Interviewer: What surface does this minibinder cover?

Designer: It lies across several strands and their neighbouring loops on a YdhG-like domain-containing protein from a Bacteroidales bacterium, where aromatic and polar side chains mix. All structures and binding effects discussed here are predicted, not measured.

Interviewer: The target sequence is: MYNKSKEVDIYINSFDGDVKAKLIEIRELIIENAPLSNECISYQMPTYKGNGPIVYFGGFKNHVSLFPTSNGIEAFEEELKEYKHSKGTVQFPVSKPLPIDLIKRIVLFRVKEDLEKGALNCYSKKKKLQ

The starting binder is: SDDERRNFTDEELEAIVRRFMDKLRARGRMTDDRQEAVVDVVVIARDDAMSEQEAERIVFNPQ

Computed backbone of the complex, before any changes:
């Protein structure tokens, strides 16, 4: 059972209209595809952490943004060409449907990277305890 | 120093975000583009070595 953050509830409820609807949608997509993550606020943004940060998202006047790290942007560069993006951010205009399948694949990619990093950290922790 | 490229810790990144957001608000320059740039710089800086001067440039002189 997923523990939704009250602080993220407050963040989303500070928006209205189409932006709020899109924020709710992207939150559910992330939770569905990162169900073992911990939802919180970092850097004044909704944040999803496993062994480290997986993704962040945020709302703005005319778009919602996903922050899937530079690796996430780089891995999906070709498909992100139709969206405004930077080294660490992709923007999804509220005037268009969210690209559900693309967002799902980005989140799953980041979950996989986080699990690989966590395997190293878990091994290191076990070694120290011995 | 501000010129040294390095990997920031989580604590350092939270401090940078607070400082940049506070500076933007105090100057009346907080916009959606600037707020988004602050988060973008954090995302970049977690994975890539960066100097504080580079981070400030990204936020205060976005392309």
């Amino acid at each position: 059972m997923y523990n939704k953050s009250k602080e993220v509830d407050i963040y989303i409820n500070s928006f209205d209209g189409d932006v709020k609807a899109k924020l709710i949608e992207i939150r559910e997509l992330i939770i569905e595809n990162a169900p073992l993550s911990n939802e919180c606020i970092s850097y004044q943004m909704p944040t999803y952490k496993g062994n480290g940060p997986i993704v962040y998202f945020g709302g703005f006047k005319n778009h919602v943004s996903l922050f899937p790290t530079s690796n996430g942007i780089e891995a999906f560069e070709e498909e992100l060409k139709e969206y405004k993006h930077s080294k660490g951010t992709v923007q999804f205009p509220v005037s268009k449907p969210l690209p559900i399948d693309l967002i799902k694949r980005i989140v799953l990619f980041r979950v996989k990277e986080d699990l690989e990093k966590g395997a190293l950290n878990c091994y290191s922790k076990k070694k120290k305890l011995q | 120093s501000d010129d040294e490229r390095r990997n920031f810790t989580d604590e350092e990144l939270e401090a940078i975000v607070r400082r940049f957001m506070d500076k933007l608000r105090a100057r009346g320059r907080m916009t959606d583009d600037r707020q988004e740039a602050v988060v973008d710089v954090v995302v970049i800086a977690r994975d890539d070595a960066m100097s504080e001067q580079e981070a400030e440039r990204i936020v205060f002189n976005p392309q």

How does a variant with the binder replacements E14D+D32N+E36A fare?

Designer: E14, in helix 1, rests against target Y43. In helix 2, D32 meets target F60 and K61, while E36 lies against target F60, F67 and T89 and hydrogen-bonds to H63, S65 and Q91. The variant underperforms the start in silico. D14 only grazes Y43, N32 loses its K61 bond, and A36 reaches only T89. Losing that polar network probably contributes.

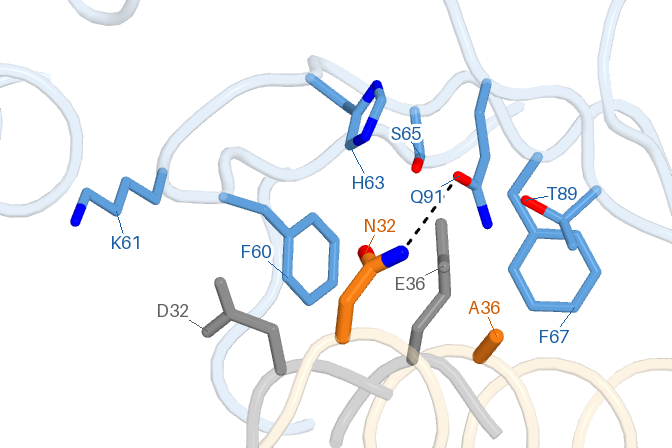
E36A+D32N near target F60, H63, S65 and Q91, with old side chains gray, new ones orange and target residues blue. In every panel, a dashed line is a polar contact in that particular model; only those that persist from model to model count as bonds in the text.

Interviewer: What about R25Q+V39M+D47M?

Designer: R25 hydrogen-bonds to target Q44, V39 sits on target M45 and F67, and D47 grazes target T69. The score is about level, so the start stays. M39 adds target Y56 and M47 contacts target T69 and N71, perhaps offsetting the lost Q44 bond.

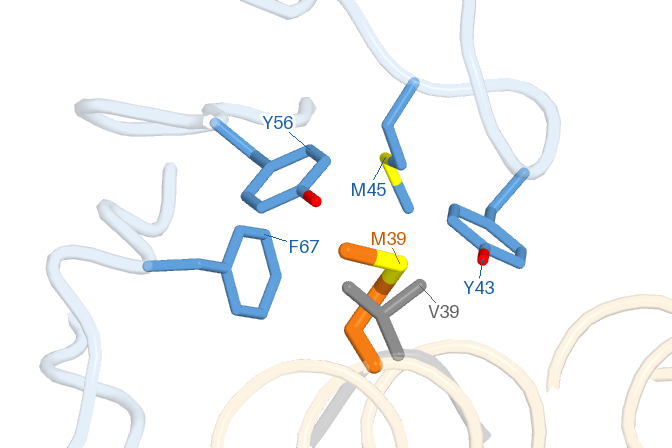
V39M beside target M45, Y56 and F67.

Interviewer: And E14H+I44L+R46F?

Designer: The old residues touch target Y43, K87 and P53 respectively, with R46 also near the positive target K117. This variant is predicted to bind worse. Those partners remain, H14 hydrogen-bonds to Y43, and the like-charge pairing disappears. Binder Q35 leaves target F60, but the contacts offer no clear explanation.

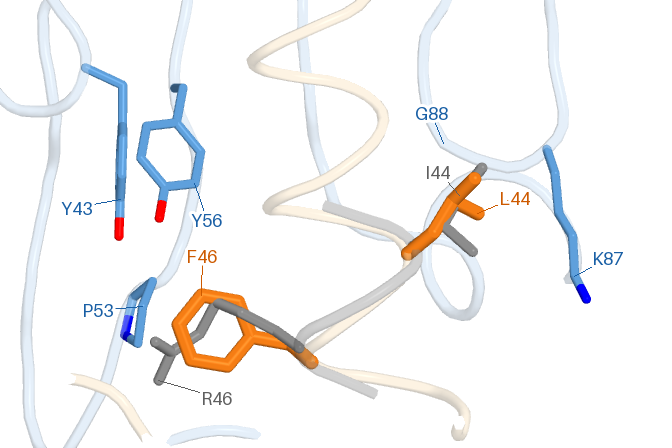
R46F+I44L near target P53 and K87.

Interviewer: What happens with V39Y+D40E?

Designer: In helix 2, V39 covers target M45 and F67, and D40 hydrogen-bonds to the target loop at S86, G88 and T89. The variant far outperforms the start in silico and becomes the best design so far. Y39 adds target F60 and a bond to the target Q44 backbone, while E40 also bonds to the target K87 backbone. The ring plausibly fills more space and the longer acid fits the loop better, though their effects cannot be separated.

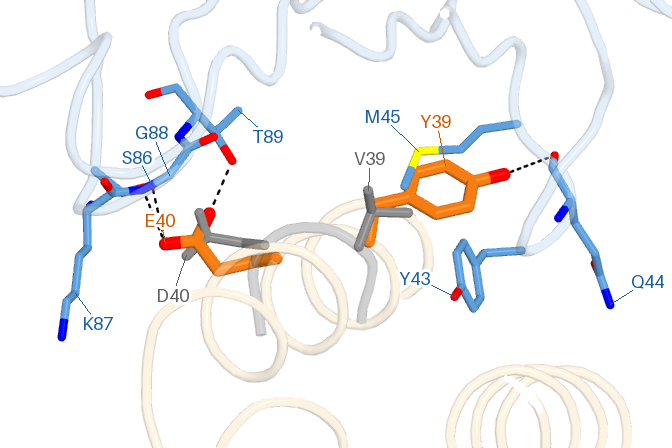
D40E+V39Y with target Q44, M45 and the S86 to T89 loop.

Interviewer: How about E14Y+E36I+V43T?

Designer: E14 holds target Y43, E36 bonds to target H63, S65 and Q91, and binder V43 nestles among target Y56, F67, T69 and G88. The variant is far inferior by the score. Its placement is too uncertain to read contacts, but isoleucine cannot make glutamate's side-chain hydrogen bonds, a possible cause.

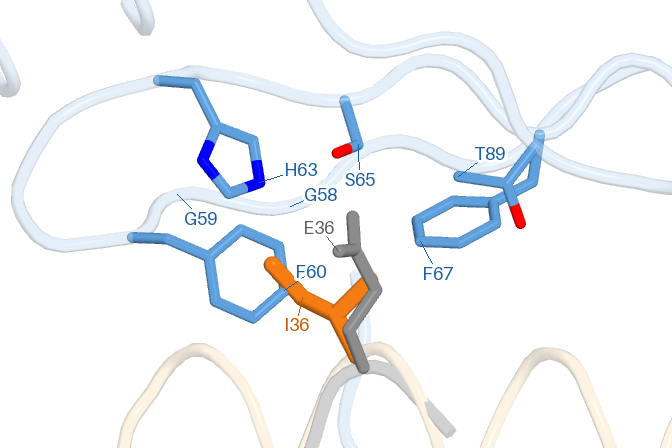
E36I laid onto the earlier design's pose, near target H63, S65 and F67.

Interviewer: And E14I+D32E+E40A?

Designer: E14 meets target Y43, D32 meets target F60 and K61, and E40 grips the target's S86 to T89 loop. Predicted binding is much worse, and no reliable arrangement emerges. Alanine lacks the carboxylate that accepts the loop's hydrogen bonds, which may explain part of the drop.

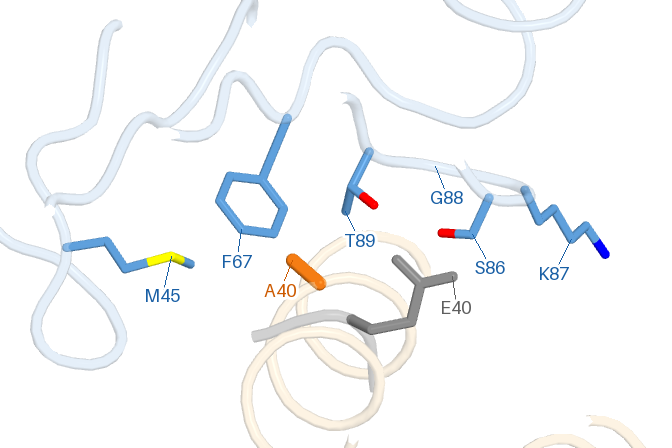
E40A beside target S86, K87, G88 and T89.

Interviewer: What does D10E+V17A do?

Designer: In helix 1, D10 hydrogen-bonds to target Y43, and V17 leans on target Y43 and Q44. The variant roughly ties in silico and is not kept. E10 forms a salt bridge with target K49, possibly balancing the contact that the smaller A17 gives up.

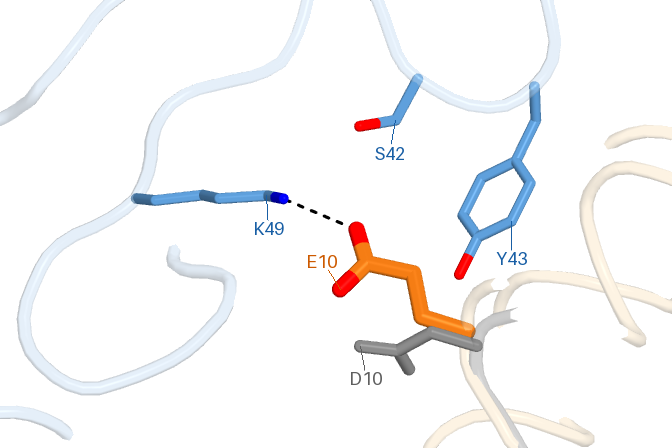
D10E near target S42, Y43 and K49.

Interviewer: And L13W+E14T+V43T?

Designer: L13 and E14 lie against target Y43, and binder V43 against target Y56, F67, T69 and G88. This underperforms heavily in silico. W13 and T14 hardly reach Y43, while binder T43 bonds to the G88 backbone but leaves T69. A looser hold on the tyrosine, or a hydroxyl in a largely nonpolar spot, could be responsible.

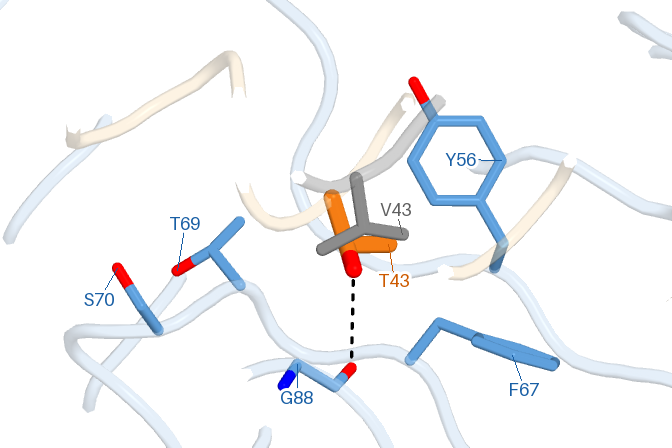
V43T among target Y56, F67, T69 and G88.

Interviewer: What about Q35L+E36M?

Designer: Both old residues touch target F60, and E36 bonds to target H63, S65 and Q91. The variant is inferior by the score. L35 keeps F60, and M36 occupies glutamate's site without its hydrogen bonds. Binder E40 also loses some loop contacts. Filling the space at 36 is apparently not enough.

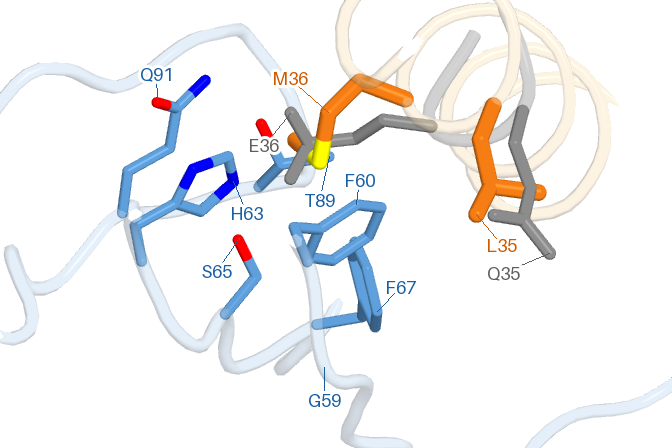
E36M+Q35L near target F60, H63, S65 and Q91.

Interviewer: How does D32M+Y39Q compare?

Designer: D32 bonds to the target K61 backbone, while Y39 bonds to the target Q44 backbone and covers M45, F60 and F67. The variant is predicted to bind worse. M32 touches K61 without bonding, and Q39 bonds to the target Y43 backbone but loses F60. The missing ring or the missing K61 bond may matter.

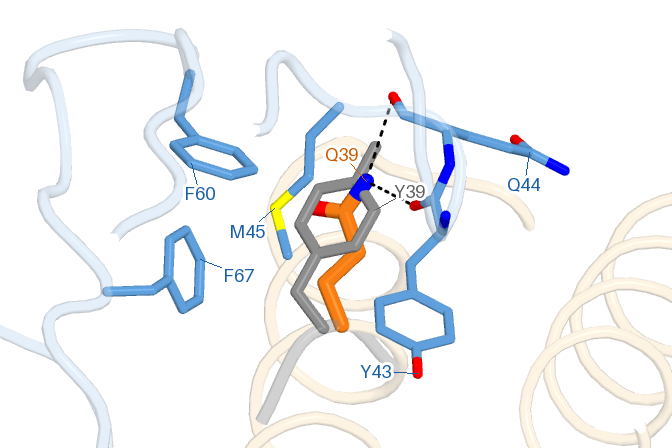
Y39Q with target Y43, M45, F60 and F67.

Interviewer: And D10E+Y39H+D47E?

Designer: The old residues hydrogen-bond to target Y43, Q44 and S70 respectively. Superior by the score, this becomes the best design so far. E10 brushes target Y43 and K49, and E47 rests on target T69. H39 bonds to the Y43 backbone and contacts target Q44, M45 and F67. A compact polar ring may suit this spot, although no replacement is isolated.

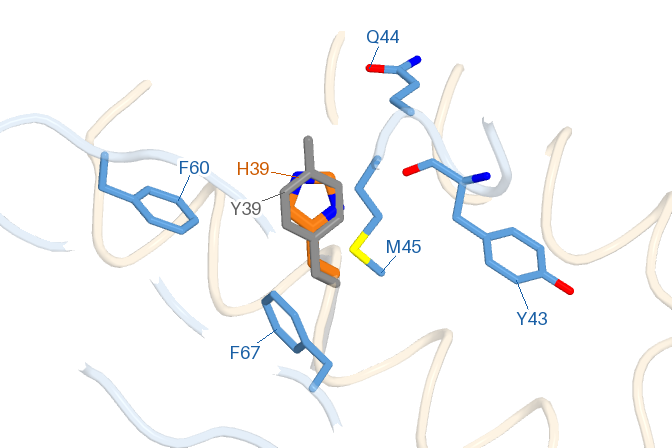
Y39H with target Y43, Q44, M45 and F67.

Interviewer: What comes of M21F+I44L+R46K?

Designer: M21 skims target Q44, binder I44 touches target K87, and R46 touches target P53. Predicted binding is essentially unchanged, and the variant is set aside. L44 keeps K87, F21 settles against Q44 and K46 bonds to target Y43, but binder H39 loses its Y43 bond and Q44 contact. Gains and losses may cancel.

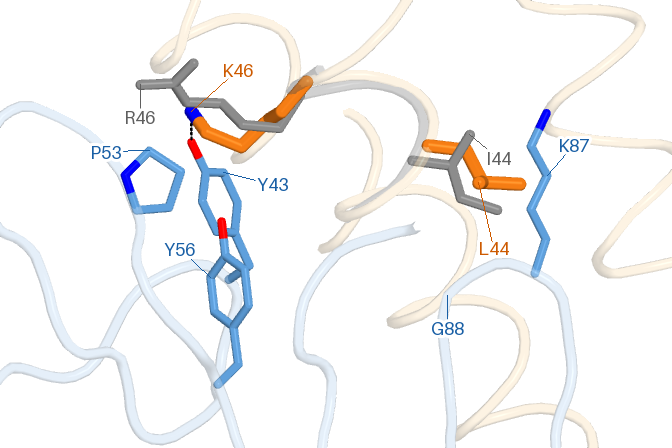
R46K+I44L near target Y43, P53 and K87.

Interviewer: And V41A+V42M+A49P?

Designer: Only binder V42 has a steady partner, target Y43. The variant underperforms in silico. M42 keeps that contact and the others still have none, so the interface does not explain it. The replacements might disturb helix 2 or the following loop.

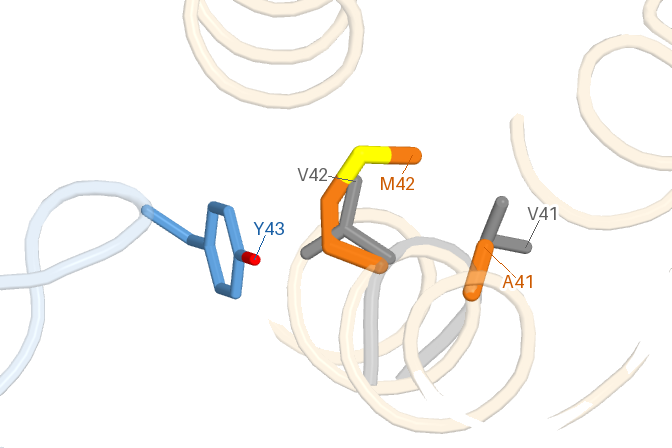
V42M+V41A near target Y43.

Interviewer: What about L13M+R25K+E40T?

Designer: L13 touches target Y43, R25 grazes target Q44, and E40 bonds along the target's S86 to T89 loop. By the score, this is greatly inferior. M13 keeps Y43, K25 has no lasting partner, and T40 bonds only to T89. Short, uncharged threonine probably cannot engage the whole loop.

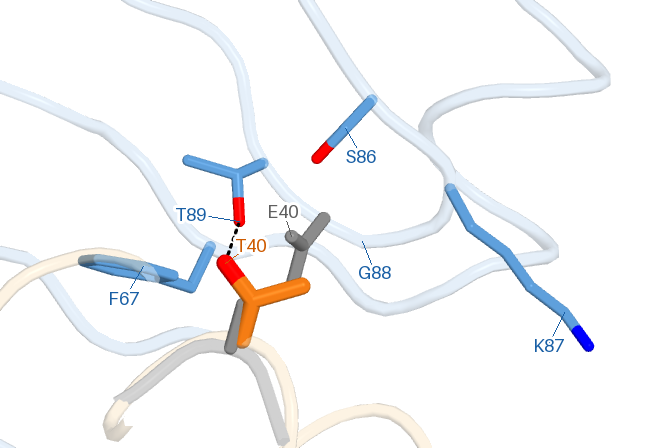
E40T beside target S86, K87, G88 and T89.

Interviewer: How does E10F+D32N+E36N fare?

Designer: E10 brushes target Y43 and K49, D32 meets target F60 and K61, and E36 bonds to target H63, S65 and Q91. The variant is predicted to bind far worse. F10 leans on Y43, and N32 trades F60 for H63. N36 still bonds to H63 and S65 but loses the Q91 bond and contact with target T89. Glutamate's reach or charge may matter, though all these replacements remove an acid.

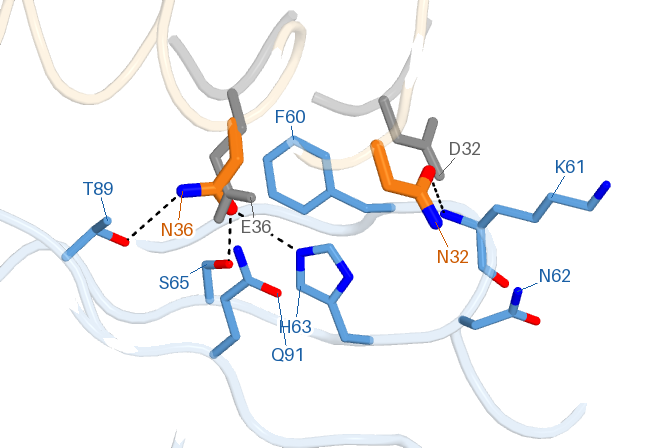
E36N+D32N near target K61, H63, S65 and Q91.

Interviewer: And M21Q+E36K+E47D?

Designer: M21 skims target Q44, E36 holds its polar network on the target's strands, and E47 touches target T69. This underperforms severely in silico, with no trustworthy placement. Lysine reverses the charge at 36 and its side chain cannot accept hydrogen bonds, a likely contributor.

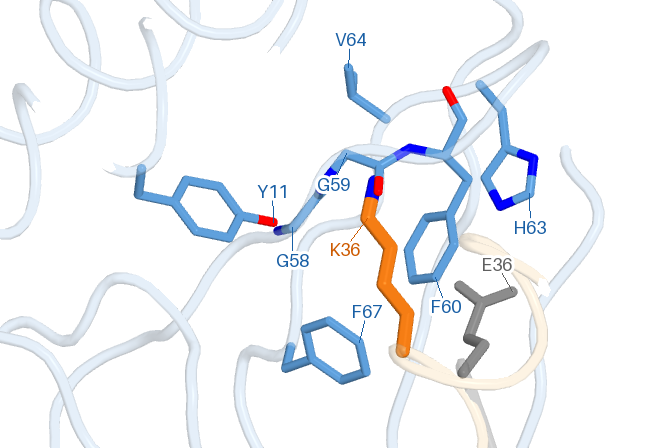
E36K laid onto the earlier design's pose, near target F60, H63 and F67.

Interviewer: What does E14N+K23E+A55M do?

Designer: E14 touches target S42 and Y43 and bonds to the Y43 backbone. Neither K23 in helix 1 nor A55 in helix 3 has a steady target partner. The variant outperforms the best design so far in silico and replaces it. N14 keeps the Y43 interactions, while binder E10 gains a bond to S42 and closer contact with Y43. The shorter amide may make room for E10, but the other replacements could contribute.

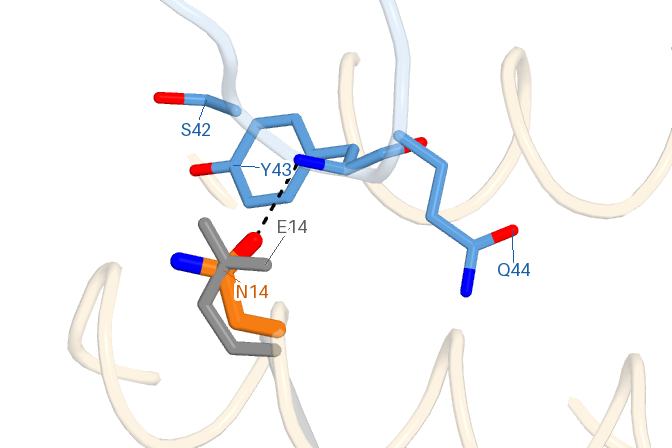
E14N with target S42, Y43 and Q44.

Interviewer: Which design is best overall?

Designer: That one, which carries D10E+E14N+K23E+V39H+D40E+D47E+A55M. It is predicted to bind far better than the start, with a confidently modelled interface.

Its sequence is: SDDERRNFTEEELNAIVRRFMDELRARGRMTDDRQEAVHEVVVIAREDAMSEQEMERIVFNPQ

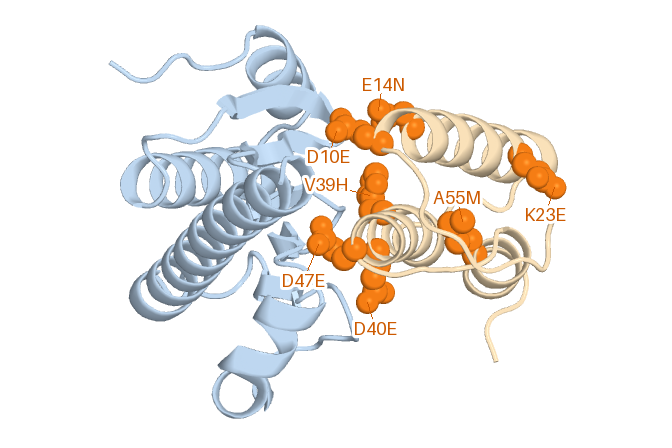
The final complex, with the target pale blue, the binder pale orange and side chains that differ from the start as orange spheres.

Interviewer: So what does this target want from a binder?

Designer: Replacements come in groups, so each preference is an inference. The predictions favor glutamates on helix 2: E36 for target H63, S65 and Q91, and E40 for the target's S86 to T89 loop. They favor a hydrogen-bonding ring, histidine or tyrosine, at binder position 39 over target M45 and F67, along with valine at 43 against target Y56 and F67, and aspartate at 32 by target F60 and K61. On helix 1, nonpolar L13 and V17 join polar E10 and N14 around target Y43, with E10 also pairing with target K49. The predictions disfavor losing the acid at 36 or 40, placing threonine at binder position 43, and loosening the enclosure of target Y43.